Fitting a helical minibinder to an Ada metal-binding domain

A surface that mixes positive charges with nonpolar and aromatic side chains poses a double problem: a partner must fit its shape while compensating any charged group it takes out of water. The site considered here is such a surface, on a bacterial Ada DNA repair metal-binding domain-containing protein. Its partner is a minibinder of 79 residues.

Target sequence: MTPAPADSARVPEQRPHTLIGADGVPYRSAAPGRLGGHRGMRLYGRLDCPSALRAIARGHYVKHRVFFTDEATAIAAGYRPCAVCLPGKYALWKADRENTTTP

Starting binder: QNYDYISKKYKDKKAFKIYEKLRKKYPNEKYLKGFVSFFKEYKKNGDKPEAYDELIEVFKNNYDKLYEVVDIIEDVLDQ

Predicted structure:
Amino acid sequence: MTPAPADSARVPEQRPHTLIGADGVPYRSAAPGRLGGHRGMRLYGRLDCPSALRAIARGHYVKHRVFFTDEATAIAAGYRPCAVCLPGKYALWKADRENTTTP
Amino acid sequence: QNYDYISKKYKDKKAFKIYEKLRKKYPNEKYLKGFVSFFKEYKKNGDKPEAYDELIEVFKNNYDKLYEVVDIIEDVLDQ
């Protein structure tokens, strides 16, 4: 008579988060992402990036929003750092690109 | 067969249409390098991340406009 065992109730989704892996392929995860990204431009940044949050609030960016477990994953997936919330990392990325010789 | 020619012609039309829309919407010359770079890179390689490099740089102090630019690009790509 105790309905709490919930033999008829659904268990909450155990892997509710979709993240992007180092190979750029989506996967389901029990943990939320620690970084956000823009799939179209291949940008990554902080979840609380003010420019990203403004764009999302206005209905932009939302359909391009992806998430990463960490920075190493975002970089391996081919994303570059956001100039707004990660300006030091953007500067390093840009300097590295400008010094790279093309084969 | 004309497969490669048709594919190139299709990319060239999309690249030019994107360039035209961006120049019309954002006529300030400070953005021109980004639009030219996107036009050239998209024609060459399609919608690869490198096509966005100069757009990101020229809009680095105005990411609100950058996100709008990307919306315009994708509107054309979806057509």

Every structure here is predicted, and every judgment of binding is drawn from those predictions without measurement.

The binder meets the target with its fourth and fifth helices and the loop between them. Each trial alters the reference, meaning the best design so far. Changed residues always belong to the binder, and the residues they touch belong to the target.

The first trial is Leu66His/Tyr67Ala, in helix 5. Leu66 rests on target Met41, while Tyr67 lies among His38, Met41, Ser51, Ala52, Ala55 and Tyr61. Against the reference, the pair likely loses heavily on binding. No reliable bound arrangement emerges. Removing the ring and making its neighbor polar could each spoil the packing around Met41, and their effects cannot be separated.

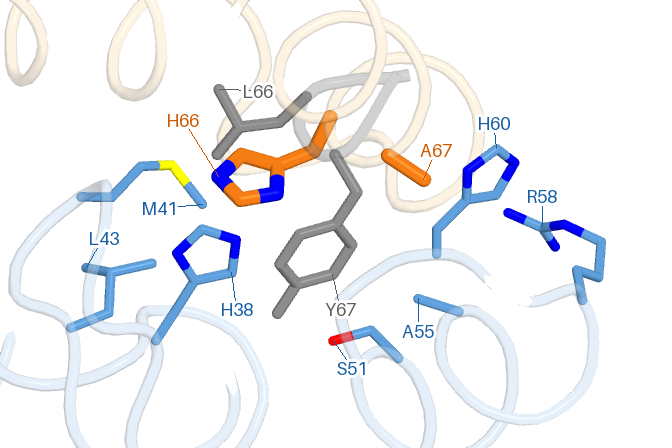
Leu66His/Tyr67Ala laid onto the reference pose near target His38, Met41 and Ala55, with old side chains gray, new ones orange and target residues blue. In every panel, a dashed line is a polar contact in that particular model; the text goes by what most predictions agree on, which may be fewer bonds.

Tyr67Asp changes only the tyrosine, exchanging the ring that spans this patch for a short carboxylate. It is predicted to make binding much weaker. The binder cannot be placed with confidence, probably because aspartate leaves the space unfilled and brings charge into a partly nonpolar setting.

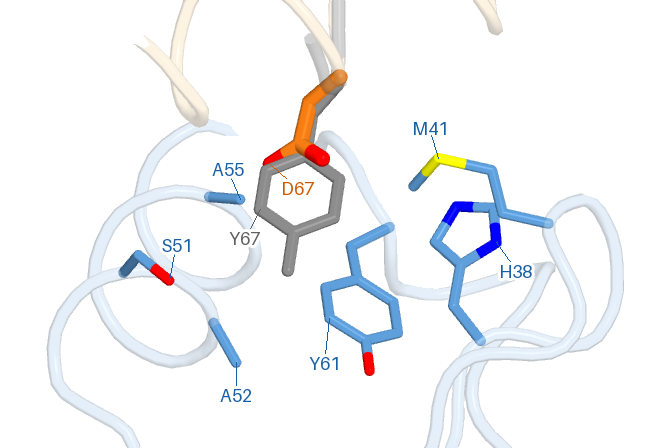
Tyr67Asp laid onto the reference pose among target His38, Met41 and Tyr61.

Val70Ala trims another helix 5 residue that touches target Met41. The variant is expected to be better able to bind, and it becomes the reference. Alanine still reaches Met41, although hydrogen bonds from binder Tyr63 to the target Ala83 backbone and from binder Asp71 to target His60 disappear. A smaller side chain may let the helix settle more comfortably, but the contacts alone do not explain the gain.

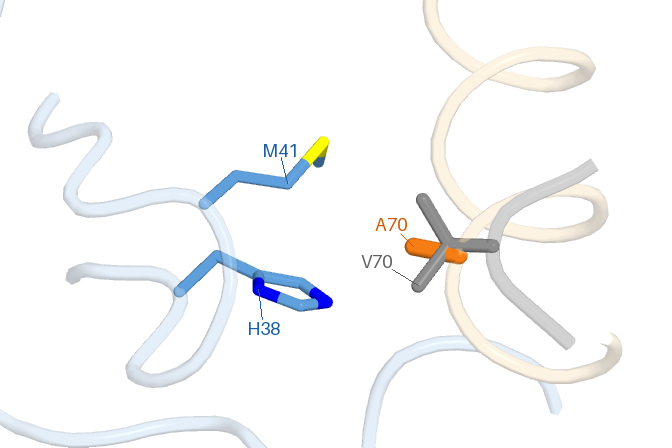
Val70Ala beside target His38 and Met41.

Asp64Pro/Glu68Asp alters two acids in helix 5. Asp64 forms salt bridges with target Arg54 and Arg58, and Glu68 leans on His60. The pair likely loses to the reference on binding by a wide margin. The model finds no dependable complex. Proline cannot pair with arginine and may disturb the helix, though the shorter acid at 68 could also contribute.

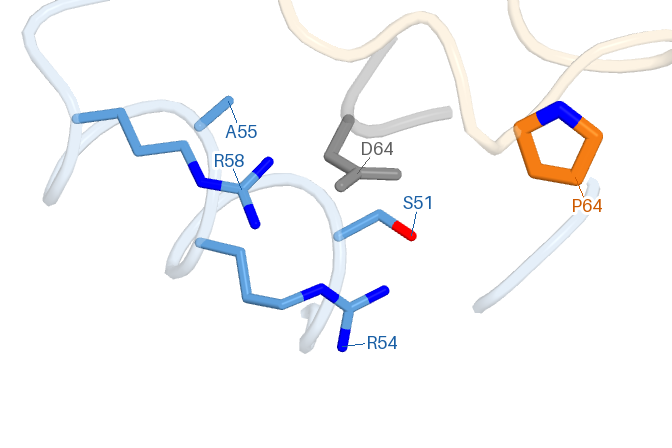
Asp64Pro laid onto the reference pose near target Arg54 and Arg58.

Asp53Arg/Asp64His changes an acid on each contacting helix. Asp53 pairs with target Arg80 and Arg97, as Asp64 does with Arg54 and Arg58. Together the changes make predicted binding far weaker. The binder's placement becomes uncertain, plausibly because both arginine pairs lose a partner and one now faces a positive charge.

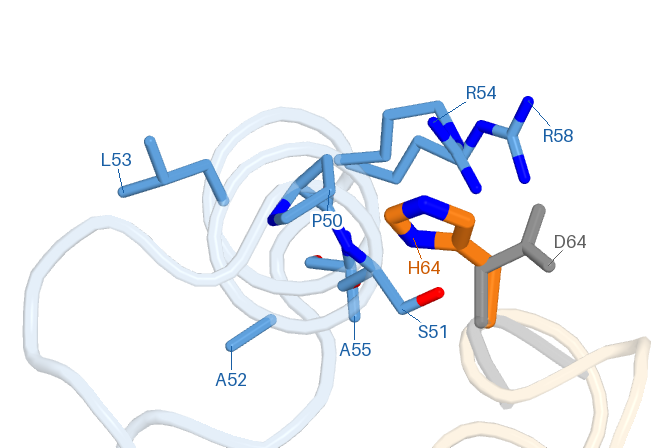
Asp64His laid onto the reference pose near target Ser51, Arg54 and Arg58.

Asp53Val puts a branched hydrocarbon in place of the acid that bridges target Arg80 and Arg97. This is expected to leave the binder much less able to bind. Again no convincing complex forms. Since the change stands alone, it suggests that these salt bridges matter in their own right, although valine's modest helix preference may add to the cost.

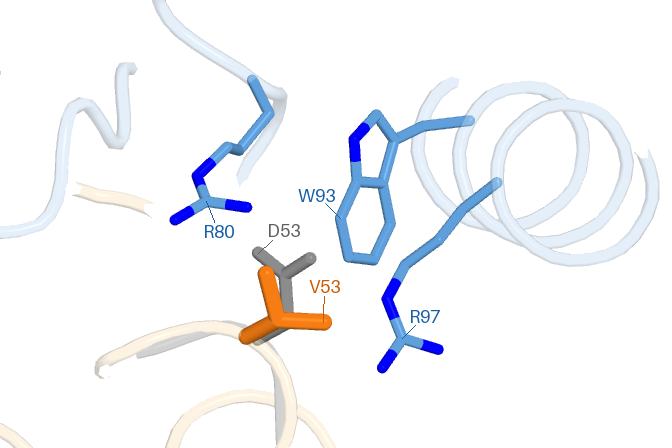
Asp53Val laid onto the reference pose beside target Arg80, Trp93 and Arg97.

Pro49Asp changes a helix 4 residue that touches target Arg42 and hydrogen bonds through its backbone to Arg80. It likely ties with the reference on binding and is not kept. Aspartate preserves both contacts and adds a salt bridge to Arg42, with some rearrangement elsewhere. The new ion pair may only repay the cost of displacing water.

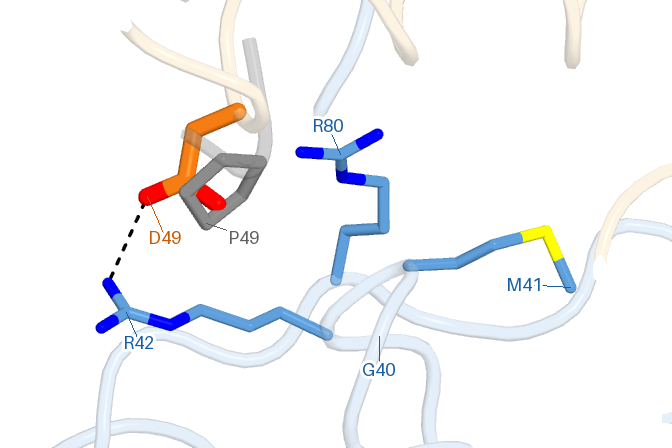
Pro49Asp near target Arg42 and Arg80.

Tyr63Leu/Asp71Ala alters two helix 5 positions. Tyr63 lies against target Leu43, Cys82, Ala83 and Val84, while Asp71 touches His60 and hydrogen bonds to the Tyr61 backbone. The pair makes modelled binding much weaker. Leucine keeps Cys82 and Val84 and reaches Ser51, but gives up Leu43 and Ala83; alanine keeps His60 but loses the hydrogen bond. Either the poorer fit or the missing bond could be responsible.

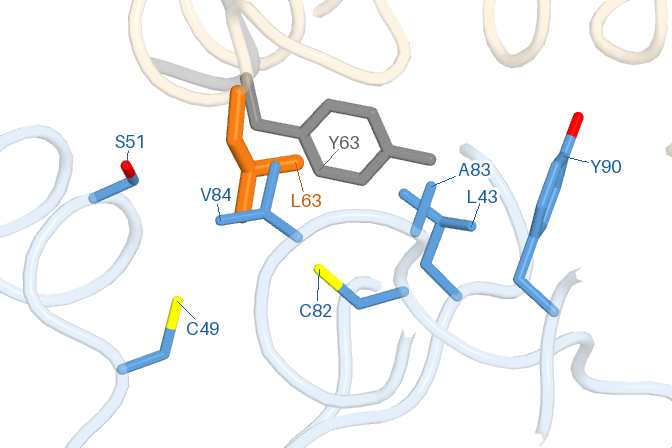
Tyr63Leu among target Leu43, Cys82, Ala83 and Val84.

Tyr67Met puts a flexible nonpolar chain where the ring meets target His38, Met41 and their neighbors. The variant is predicted to be far less able to bind. It has no well-defined bound position. Taken with the other replacements at 67, this suggests that the patch needs the breadth and rigidity of a ring as well as nonpolar character.

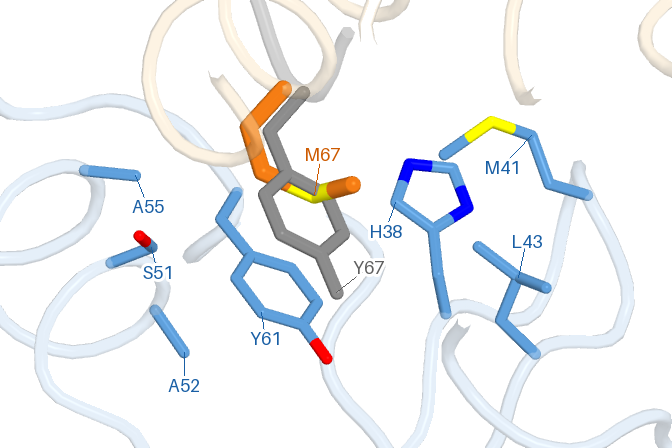
Tyr67Met among target His38, Met41, Ala55 and Tyr61.

Glu54Asp shortens a helix 4 acid that has no persistent contact with the target. Against the reference it likely wins on binding, and it is carried forward. The aspartate makes no lasting contact either, so the interface offers no clear explanation.

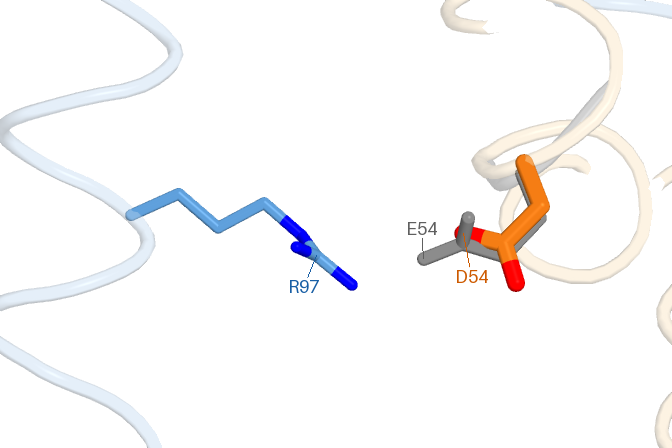
Glu54Asp with target Arg97.

Asp78Glu lengthens an acid near the binder's C terminus that does not regularly touch the target. Predicted binding is about the same, and the reference stands. Glutamate reaches target Lys63 to form a salt bridge, but a flexible pair at a helix end may be worth little in water.

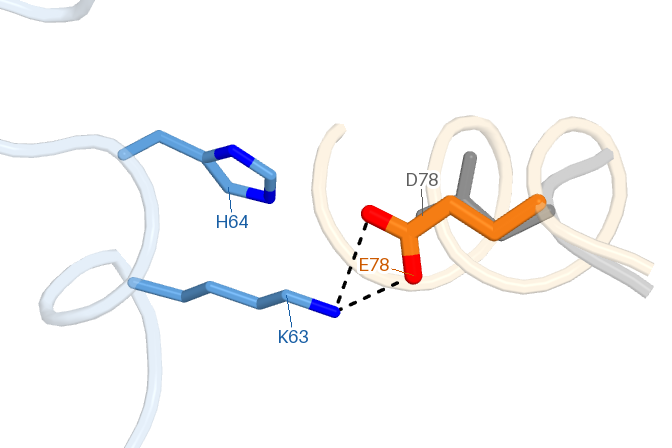
Asp78Glu near target Lys63 and His64.

Asp53Leu/Tyr63Phe removes the charge facing target Arg80 and Arg97, and the hydroxyl from the ring lying on Leu43, Cys82, Ala83 and Val84. The variant is expected to be much less able to bind. No trustworthy arrangement is found. The earlier valine result makes the lost acid a plausible cause, leaving the value of the hydroxyl unresolved.

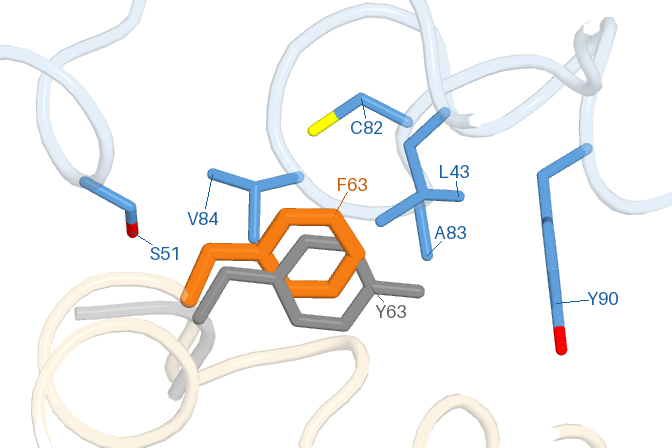
Tyr63Phe laid onto the reference pose near target Leu43, Ala83 and Val84.

Leu66Phe enlarges a side chain resting on target Met41. It likely loses badly to the reference on binding. Phenylalanine still touches Met41, but binder Ile56 loses that residue and gains target Trp93, amid other new contacts. The ring may crowd the place where both helices meet the methionine, though the contacts do not account for so large a loss.

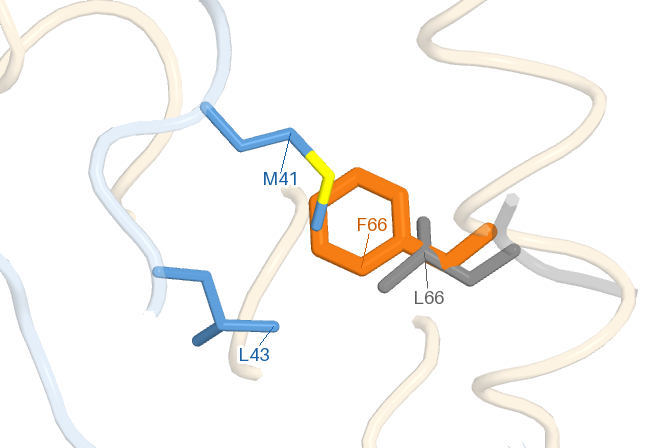
Leu66Phe beside target Met41 and Leu43.

Phe39Leu/Lys60Ala combines changes in helix 3 and the loop. Phe39 has no regular target contact, while Lys60 sits near the like charge of target Lys94. The pair makes predicted binding stronger and becomes the reference. Leu39 stays off the interface, and Ala60 settles against target Tyr90. Binder Asp54 gains a salt bridge to target Arg97, binder Ile56 trades Tyr90 for Trp93, and binder Glu57 loses its bonds to Tyr90 and Lys94. Relief of repulsion is a reasonable explanation, but altered packing within the binder at 39 may also help.

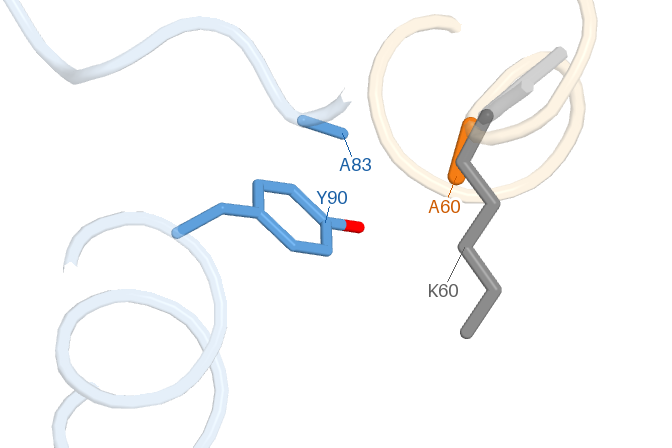
Lys60Ala near target Ala83 and Tyr90.

Lys43Val removes a charge from helix 3, at a position with no sustained target contact. The variant is expected to be about as able to bind, and it is not adopted. Valine also stays clear of the target, which probably explains the indifference.

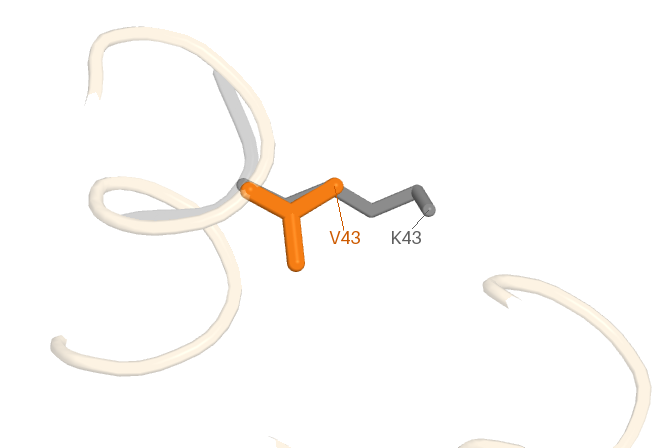
Lys43Val, with no target residue close enough to be drawn.

Asp78Glu is now tried on the updated reference, where Asp78 still lacks a stable partner. It likely ties on binding and is set aside. The bridge to target Lys63 forms again, while binder Tyr52 loses touch with target Gly40. As before, this peripheral ion pair seems to add little.

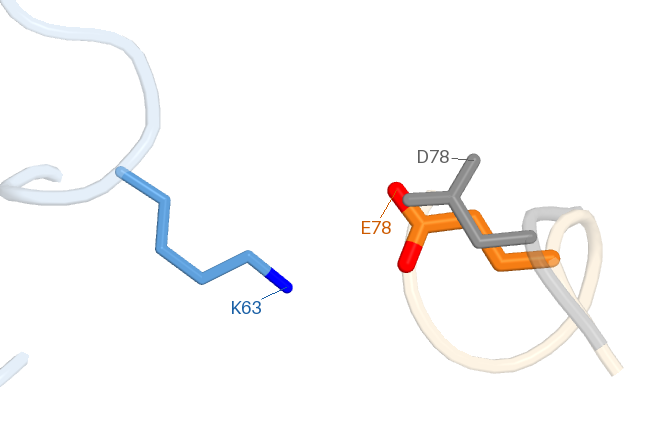
Asp78Glu beside target Lys63.

Asp64Pro, on its own, replaces the acid that touches target Ser51 and pairs with Arg54 and Arg58. It makes computed binding far weaker. The complex is no longer reliably defined, so the proline suffices without Glu68Asp. Lost salt bridges would fit the histidine variant too, although backbone strain cannot be excluded.

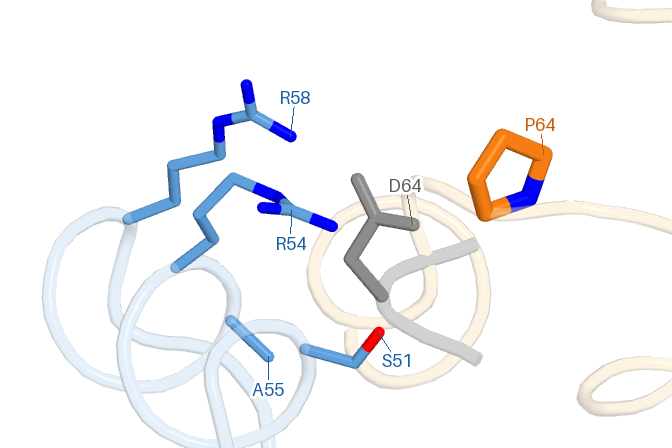
Asp64Pro laid onto the reference pose beside target Ser51, Arg54 and Arg58.

The best design overall carries Phe39Leu/Glu54Asp/Lys60Ala/Val70Ala. Its interface is modelled with confidence, and it is predicted to bind far better than the starting binder.

Final binder: QNYDYISKKYKDKKAFKIYEKLRKKYPNEKYLKGFVSFLKEYKKNGDKPEAYDDLIEVFANNYDKLYEVADIIEDVLDQ

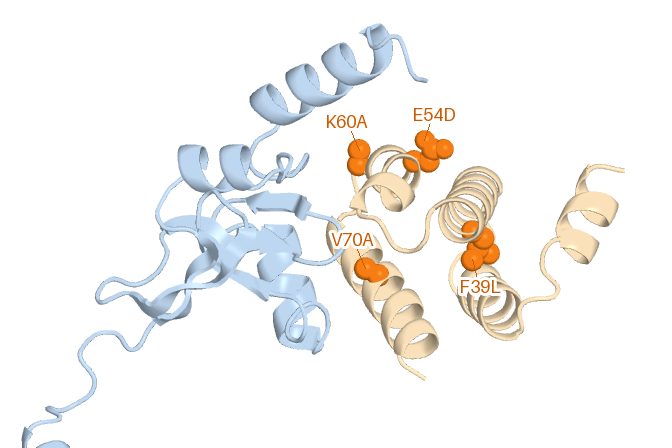
The final complex, with the target pale blue, the binder pale orange and side chains that differ from the start shown as orange spheres.

The predictions favor a binder that combines aromatic packing with acids facing the target's arginines. Binder Tyr67 covers the patch around target His38, Met41 and Tyr61, and binder Tyr63 lies on target Leu43 and Cys82 through Val84, though position 63 is tested only in paired changes. Binder Asp53 meets target Arg80 and Arg97, and binder Asp64 meets Arg54 and Arg58. Against target Met41, modest size is preferred: leucine over phenylalanine at binder position 66, and alanine over valine at 70. Aspartate is favored at 54, as is alanine at 60 in company with leucine at 39.

The changes to avoid, by these predictions, are removing the ring at 67, giving up the acid at 53 or 64, and adding bulk against target Met41. Extra salt bridges from binder positions 49 and 78 bring no evident gain in predicted binding.